User: An arginine on one of the target's helices forms a salt bridge with my starting nanobody. The target is an Imm8 family immunity protein from Pirellulaceae.

Target: MRAEIHHLESNDHVDWNAFLQYQSPDPYDDFGWFHLTVGATDVLGGNDFQVCVATPRAVGRIKHDKFVPGILVDQYDAATVEKAIRDRVESVCGHSWEELVGQLRVFMQWEYEGMAGS

Starting nanobody: QVQLQESGGGLVQAGGSLRLSCAASGRTFGILFMGWFRQAPGKEREFVAAVVWDDGKTYYADSVKGRFTISRDNAKNTVFLQMNSLKPEDTAVYYCAGFLAVTSSSSGEEYVYWGKGTQVTVSS

This is the structural model for those sequences.
Amino acid sequence: MRAEIHHLESNDHVDWNAFLQYQSPDPYDDFGWFHLTVGATDVLGGNDFQVCVATPRAVGRIKHDKFVPGILVDQYDAATVEKAIRDRVESVCGHSWEELVGQLRVFMQWEYEGMAGS
Amino acid sequence: QVQLQESGGGLVQAGGSLRLSCAASGRTFGILFMGWFRQAPGKEREFVAAVVWDDGKTYYADSVKGRFTISRDNAKNTVFLQMNSLKPEDTAVYYCAGFLAVTSSSSGEEYVYWGKGTQVTVSS
């Protein structure tokens, strides 16, 4: 089975269209958070995930031990960011939903993170 | 726990070359990317180069493009920085950094691991 994005939105903008129109003040030094609903091919439903997308320069100036960029981009523009997210998520394949989630959790925060028994 | 050990620093004349190494040990599952940062006295730590662990994609600061090359050896959990055409402005402590996914850390652990640093000094 293969991971499939069912919903994608920006946490930093009022809606997806606002993100699509966003022009970074410095597209080589920016980052943002995104919310995804991810399911499997031919499976109804999915789980919610969050991911940080950053340029390498943004990573270098972030000094918090709690910031974890899951995806790097050369430039922070809407088309580049959307493609990077879709490419990374849709590259995830496995034999079960649990195997897909295990791979997705490497670079995204899973909605059930912190529940016992993971 | 991930532990990072740099090596390869030293004194070199301008125009010379050095090769830095950083070996990752301990629990290395969940590394997203590794990279090099540097800090000159009185300056903020700045990005130098990074490599994405899964696909090998590389990124460079503008000030080092064309002179520095980052590479990795996944079998040895090691990242390298080949530094050519060194300038006095490259003088700094060079730090290896590893970036881990949130779910690879226990509660209270860091998501970014830093080496102790290795001094690079480029004389005129």

Expert: That is the target's Arg88, numbering each chain sequentially rather than by an antibody scheme. Every structure and binding effect here is a model's prediction, with no assay behind it. Each trial swaps binder residues in the baseline, the best design so far.

User: Asp54 in CDR2 is the binder's half of that bridge. Does D54W improve binding?

Expert: Yes, predicted binding improves greatly, making this the baseline. Trp54 lies against target Arg88 and Ser91, and binder Val52 now reaches target Leu72. The broad ring probably gains more by covering the helix than the exposed charge pair offered.

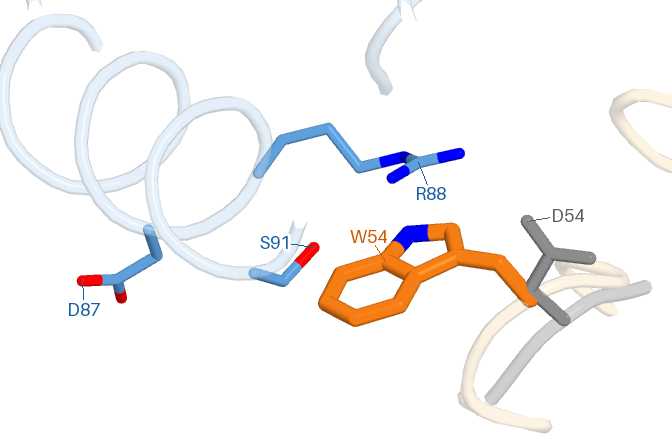
D54W beside target Asp87, Arg88 and Ser91, with the old side chain gray, the new one orange and target residues blue. Dashes in these pictures mark polar contacts in a single prediction; the discussion ignores those that don't recur across predictions.

User: In CDR3, Phe99 touches target Val59 and Val68, while Ser107 has no steady partner. Would F99L with S107T make the binder better?

Expert: Probably not; it looks far worse, so the baseline stays. The pose shifts, Leu99 trades target Val59 for Pro69, and binder Val112 leaves target His64. Thr107 finds no partner. The phenyl ring may help seat the loop, though neither swap is isolated.

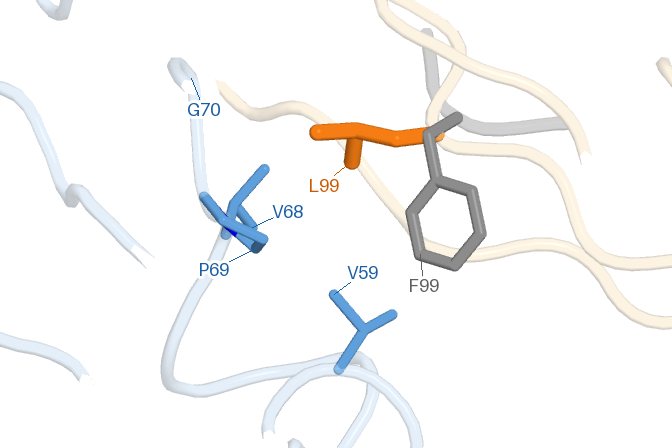
F99L with target Val59, Val68, Pro69 and Gly70.

User: Tyr59 in CDR2 rests on target Pro56, Leu72, Val73 and Asp74 and hydrogen-bonds to Leu72's backbone. Val112 in CDR3 touches target His64. Where does Y59F with V112K land?

Expert: Above the baseline in the predictions, and both swaps carry forward. Phe59 keeps the packing without the hydrogen bond, while binder Lys57 loses a salt bridge to target Asp74. Lys112 bonds to the target backbone at Ile62, His64 and Phe67 and lies along Phe67 and Val68. Its amine plausibly suits the loop's carbonyls, though either swap could contribute.

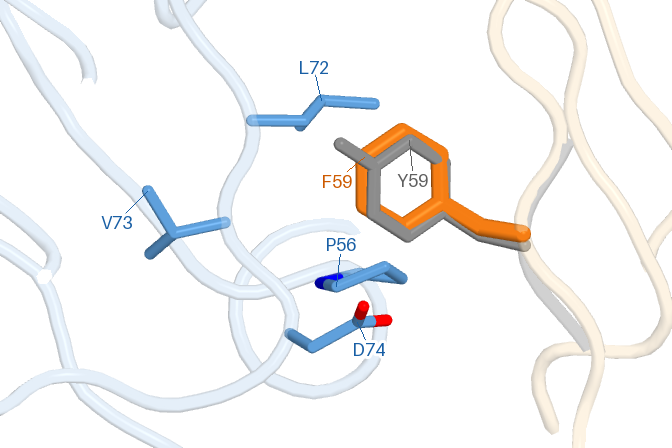
Y59F with target Pro56, Leu72, Val73 and Asp74.

User: Phe33 in CDR1 contacts target Val59, Pro69 and Leu72, while Glu110 in CDR3 has no lasting contact. Could F33Y with E110R weaken the interaction?

Expert: Unlikely; it should strengthen it, and both join the baseline. Tyr33 gives up Val59 but hydrogen-bonds to Pro69's backbone. Arg110 lies against target Val68 and Phe107 and bonds to the backbone of Arg105 and Met108. Binder Ser107 also bonds to target Arg105, while binder Tyr111 leaves Val68. Both new side chains supply hydrogen-bond donors, which may explain the gain.

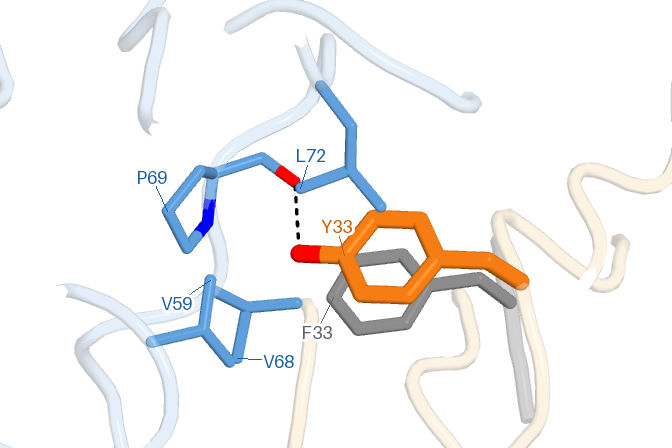
F33Y with target Val59, Val68, Pro69 and Leu72.

User: Ala101 in CDR3 sits against target Val106. Does A101I improve binding?

Expert: No, predicted binding is on a par, and Ala101 stays. Ile101 still touches only Val106. Binder Tyr111 reaches target Asp65, but binder Ser107 and Lys112 lose bonds to target Arg105 and His64, respectively. The extra bulk seems to buy nothing overall.

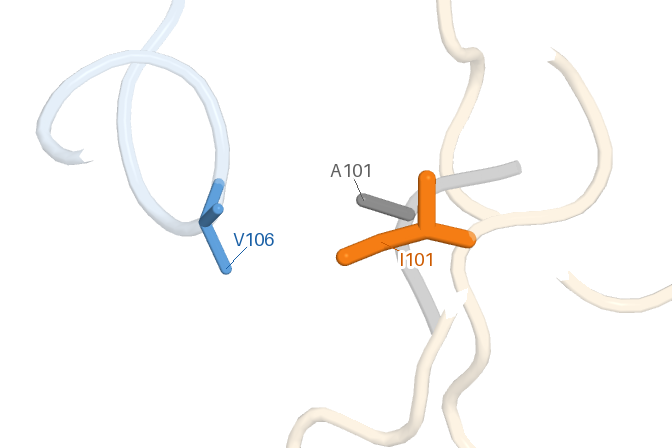
A101I beside target Val106.

User: Gly30 in CDR1 only grazes target Val106, and Leu100 in CDR3 has no steady partner. Would G30I with L100F make the binder better?

Expert: Probably, yes, and the pair enters the baseline. Ile30 settles against Val106, a natural hydrophobic match. Phe100 makes no lasting target contact but might shape the loop, so the credit cannot be assigned.

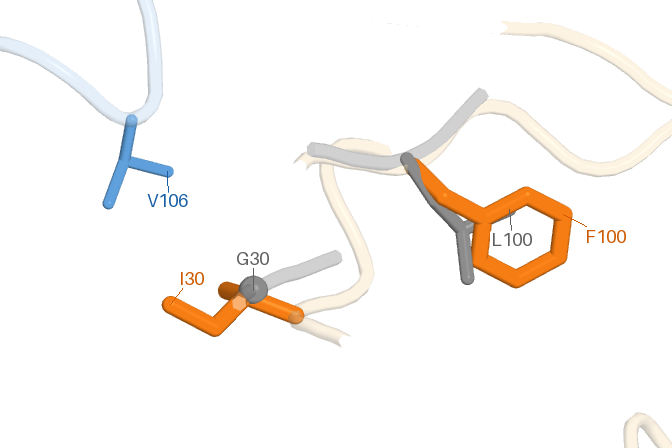
G30I and L100F, with target Val106.

User: Tyr33 touches target Pro69 and Leu72 and bonds to Pro69's backbone. In CDR3, Ser104's backbone bonds to target Arg105. Where does Y33V with S104Q land?

Expert: Below the baseline as modelled, so it is dropped. Val33 retains only Leu72, and Gln104 has no steady contact. Binder Phe99 picks up Pro69, but Lys112 slips off target Asp65 and Val68. The lost hydrogen bonds and ring surface are plausible costs.

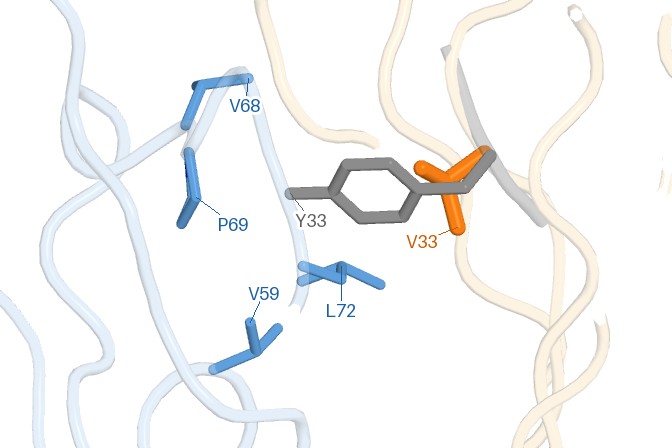
Y33V with target Val59, Val68, Pro69 and Leu72.

User: Phe99 lies on target Val59 and Val68, and Ser104 has that bond to target Arg105. Could F99Y with S104L weaken the interaction?

Expert: Yes, it likely weakens it greatly, and the baseline stands. The model cannot place this variant reliably, leaving no contacts to explain the result. A hydroxyl among valines might be unwelcome, but so might the larger residue at 104.

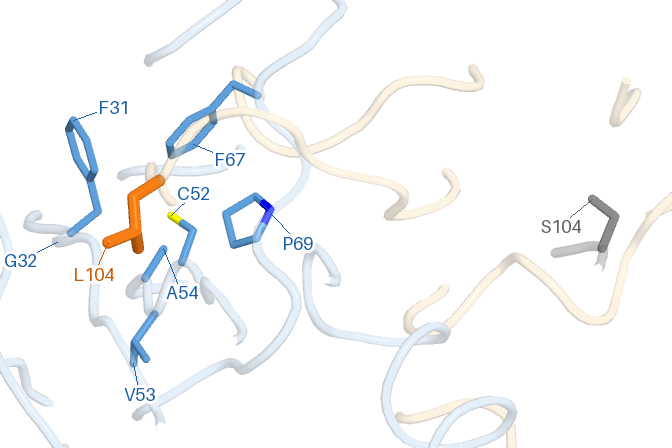
S104L, with the variant laid onto the baseline's pose, and target Phe31, Gly32, Cys52, Val53, Ala54, Phe67 and Pro69.

User: Ser107's backbone bonds to target Arg105. Arg110 touches target Val68 and Phe107 and bonds to Gln109 and the backbone of Arg105 and Met108. Does S107D with R110E improve binding?

Expert: No, predicted binding declines, and neither is kept. Asp107 has no steady partner, and Glu110 sits near target Asp65, where like charges may repel. Binder Tyr111 gains target Lys66, but binder Ser104 and Ser106 lose backbone bonds. Losing the arginine's network probably contributes.

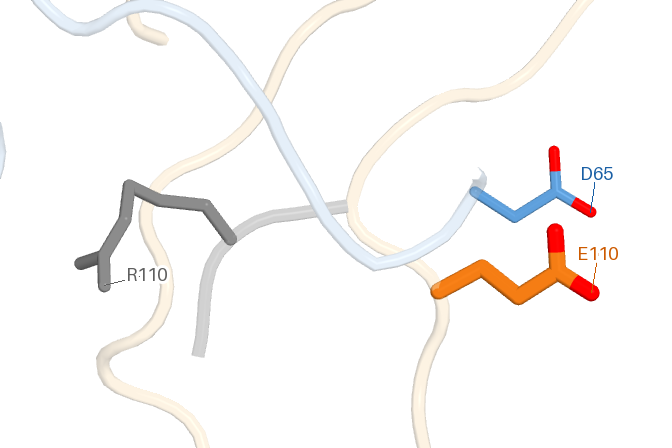
R110E near target Asp65, with the old binder laid onto the new pose.

User: Gly108 in CDR3 bonds through its backbone to target Glu113. Would G108S make the binder better?

Expert: Probably not; it looks unchanged, so Gly108 remains. Ser108 keeps that bond, touches target Arg105 and bonds to its backbone. Binder Thr103 moves from Arg105 to target Val106, whose backbone also bonds to binder Arg110. Contacts seem to be redistributed without net benefit.

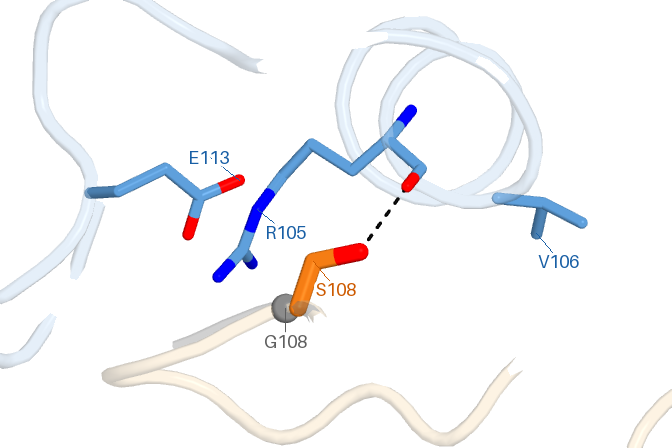
G108S with target Arg105, Val106 and Glu113.

User: Ile30 rests on target Val106, and Ser105 in CDR3 brushes target Arg105 and Trp110. Where does I30M with S105W land?

Expert: Far below the baseline in the predictions, so it is discarded. No trustworthy arrangement emerges. Tryptophan might crowd the loop, but contacts cannot confirm that or clear methionine of blame.

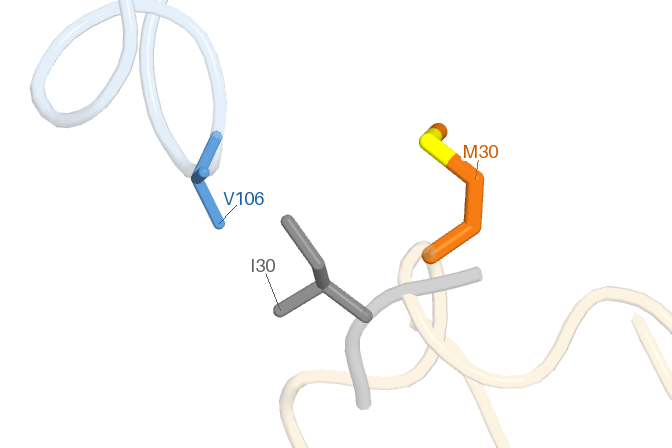
I30M beside target Val106, with the variant laid onto the baseline's pose.

User: Besides Ile30 on target Val106, Lys112 bonds to the target backbone at Ile62, His64 and Phe67 and touches Asp65 and Val68. Could I30T with K112R weaken the interaction?

Expert: Unlikely; it should stay similar, and the baseline holds. Thr30 still meets Val106. Arg112 bonds to the target backbone at Val59, Ile62, Lys63 and His64 and keeps Asp65 and Val68. Apparently either long, positive side chain can serve this loop.

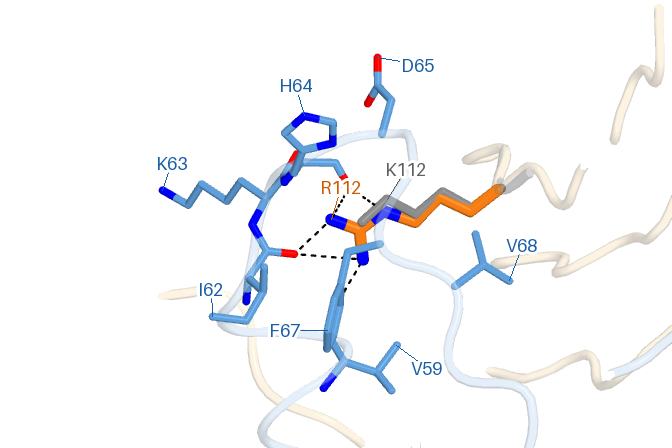
K112R with target Val59, Ile62, Lys63, His64, Asp65, Phe67 and Val68.

User: Arg110 and Lys112 both bond to the target's backbone and touch its Val68. Does R110E with K112F improve binding?

Expert: No, predicted binding declines sharply, and both are rejected. Glu110 merely skims the target from Arg105 to Met108. Phe112 contacts target Val59 and Val68 but offers no side-chain hydrogen bonds, and binder Phe99 moves from Val59 to Pro69. Hydrophobic contact seems a poor substitute for the lost donors.

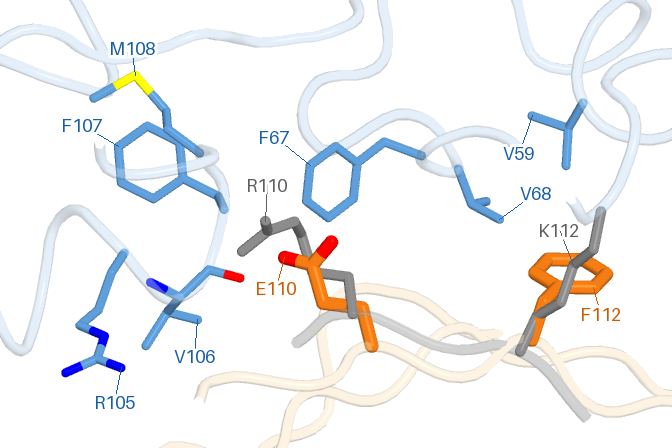
R110E and K112F with target Val59, Phe67, Val68, Arg105, Val106, Phe107 and Met108.

User: Leu32 in CDR1 touches target Val106 and Phe107, and Arg110 spans target Val68 and the stretch from Arg105 to Gln109. Would L32F with R110A make the binder better?

Expert: Probably not; it looks far worse, and the baseline is retained. Phe32 adds target Val68 and Gly70, but Ala110 keeps only Val68. Binder Ala101, Thr103 and Ser104 lose their hold on target Val106 or Arg105. Since alanine is uncharged, the missing arginine may matter beyond any repulsion, though Phe32 could also disturb the fit.

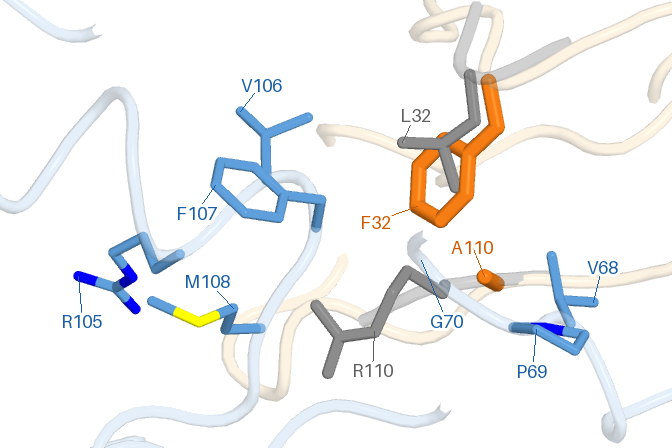
R110A and L32F with target Val68, Pro69, Gly70, Arg105, Val106, Phe107 and Met108.

User: Gly108 has its backbone bond to target Glu113. Where does G108T land?

Expert: On par as modelled, so it is not adopted. Thr108 preserves the bond and touches target Arg105, which binder Thr103 and Ser104 release. Binder Lys112 gains a bond to target Asp65, while Arg110 leaves target Phe107. These exchanges appear to cancel.

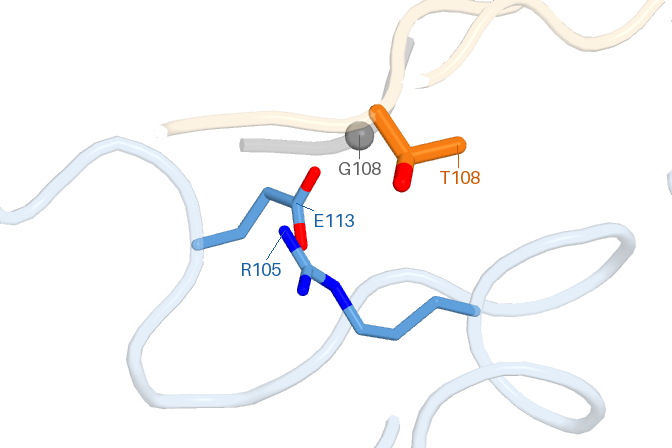
G108T with target Arg105 and Glu113.

User: Alongside Gly108's bond to target Glu113, Tyr111 in CDR3 lightly touches target Val68. Could G108S with Y111F weaken the interaction?

Expert: Unlikely; it should stay similar, leaving the baseline in place. Ser108 again engages target Arg105 and Glu113, and Phe111 remains peripheral. As G108S alone is neutral, the tyrosine hydroxyl seems dispensable.

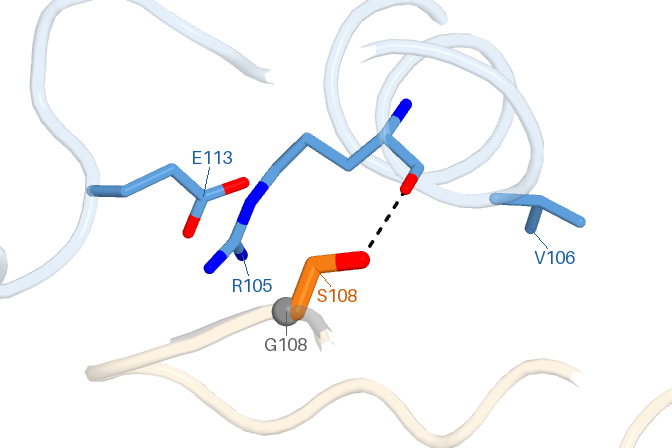
G108S with target Arg105, Val106 and Glu113.

User: Ala101 touches target Val106, and Ser105 grazes target Arg105 and Trp110. Does A101Y with S105N improve binding?

Expert: No, predicted binding is on a par, and neither carries forward. Tyr101 keeps Val106 and bonds to target Arg105 and Glu113, while Asn105 has no steady partner. Binder Glu109 forms a salt bridge with target Lys66. However, binder Thr103 and Ser104 lose target Arg105, and Ser106 loses target Gly114, perhaps offsetting the gains.

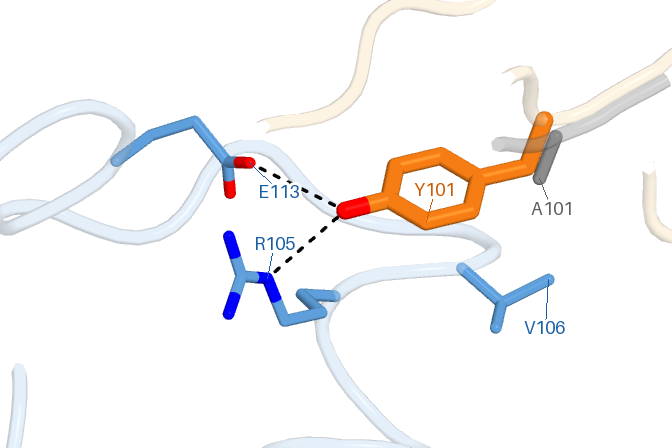
A101Y with target Arg105, Val106 and Glu113.

User: Which design is best overall?

Expert: The one carrying G30I, F33Y, D54W, Y59F, L100F, E110R and V112K. It is predicted to bind far better than the start, with a confidently modelled interface.

Final nanobody: QVQLQESGGGLVQAGGSLRLSCAASGRTFIILYMGWFRQAPGKEREFVAAVVWWDGKTFYADSVKGRFTISRDNAKNTVFLQMNSLKPEDTAVYYCAGFFAVTSSSSGERYKYWGKGTQVTVSS

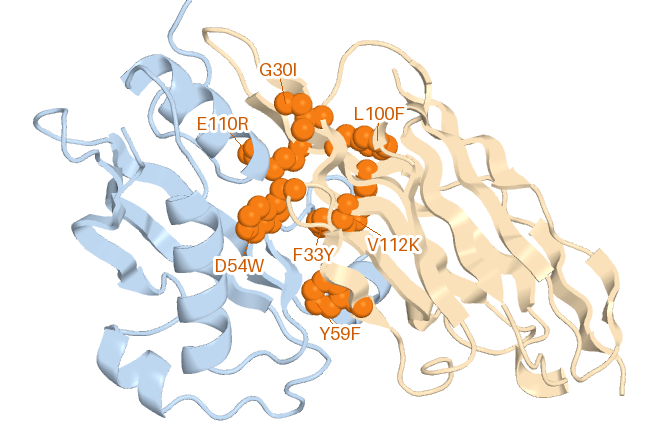
The whole final complex, with the target pale blue, the binder pale orange and side chains differing from the start as orange spheres.

User: What does this target want from a binder?

Expert: The predictions favor hydrophobic cover combined with hydrogen bonds to the target's backbone. The clearest single gain is tryptophan at binder position 54, over target Arg88 and Ser91. Binder Phe59 and Tyr33 cover the target around Leu72, Phe99 meets Val59 and Val68, and Leu32 and a branched residue at 30 meet Val106. Framework Phe37 and Phe47 rest on the target helix bearing Pro56 and Gly60.

They also favor long, positive donors in CDR3: arginine at 110 for the target backbone at Arg105 and Met108, and lysine or arginine at 112 for the loop around His64. The swaps tried at binder positions 101, 108 and 111 bring no net change.

The changes to avoid are removing those donors, shrinking Tyr33, replacing Phe99, or adding bulk at binder Ser104 or tryptophan at Ser105. Those cautions all come from paired swaps, so each position's share remains uncertain.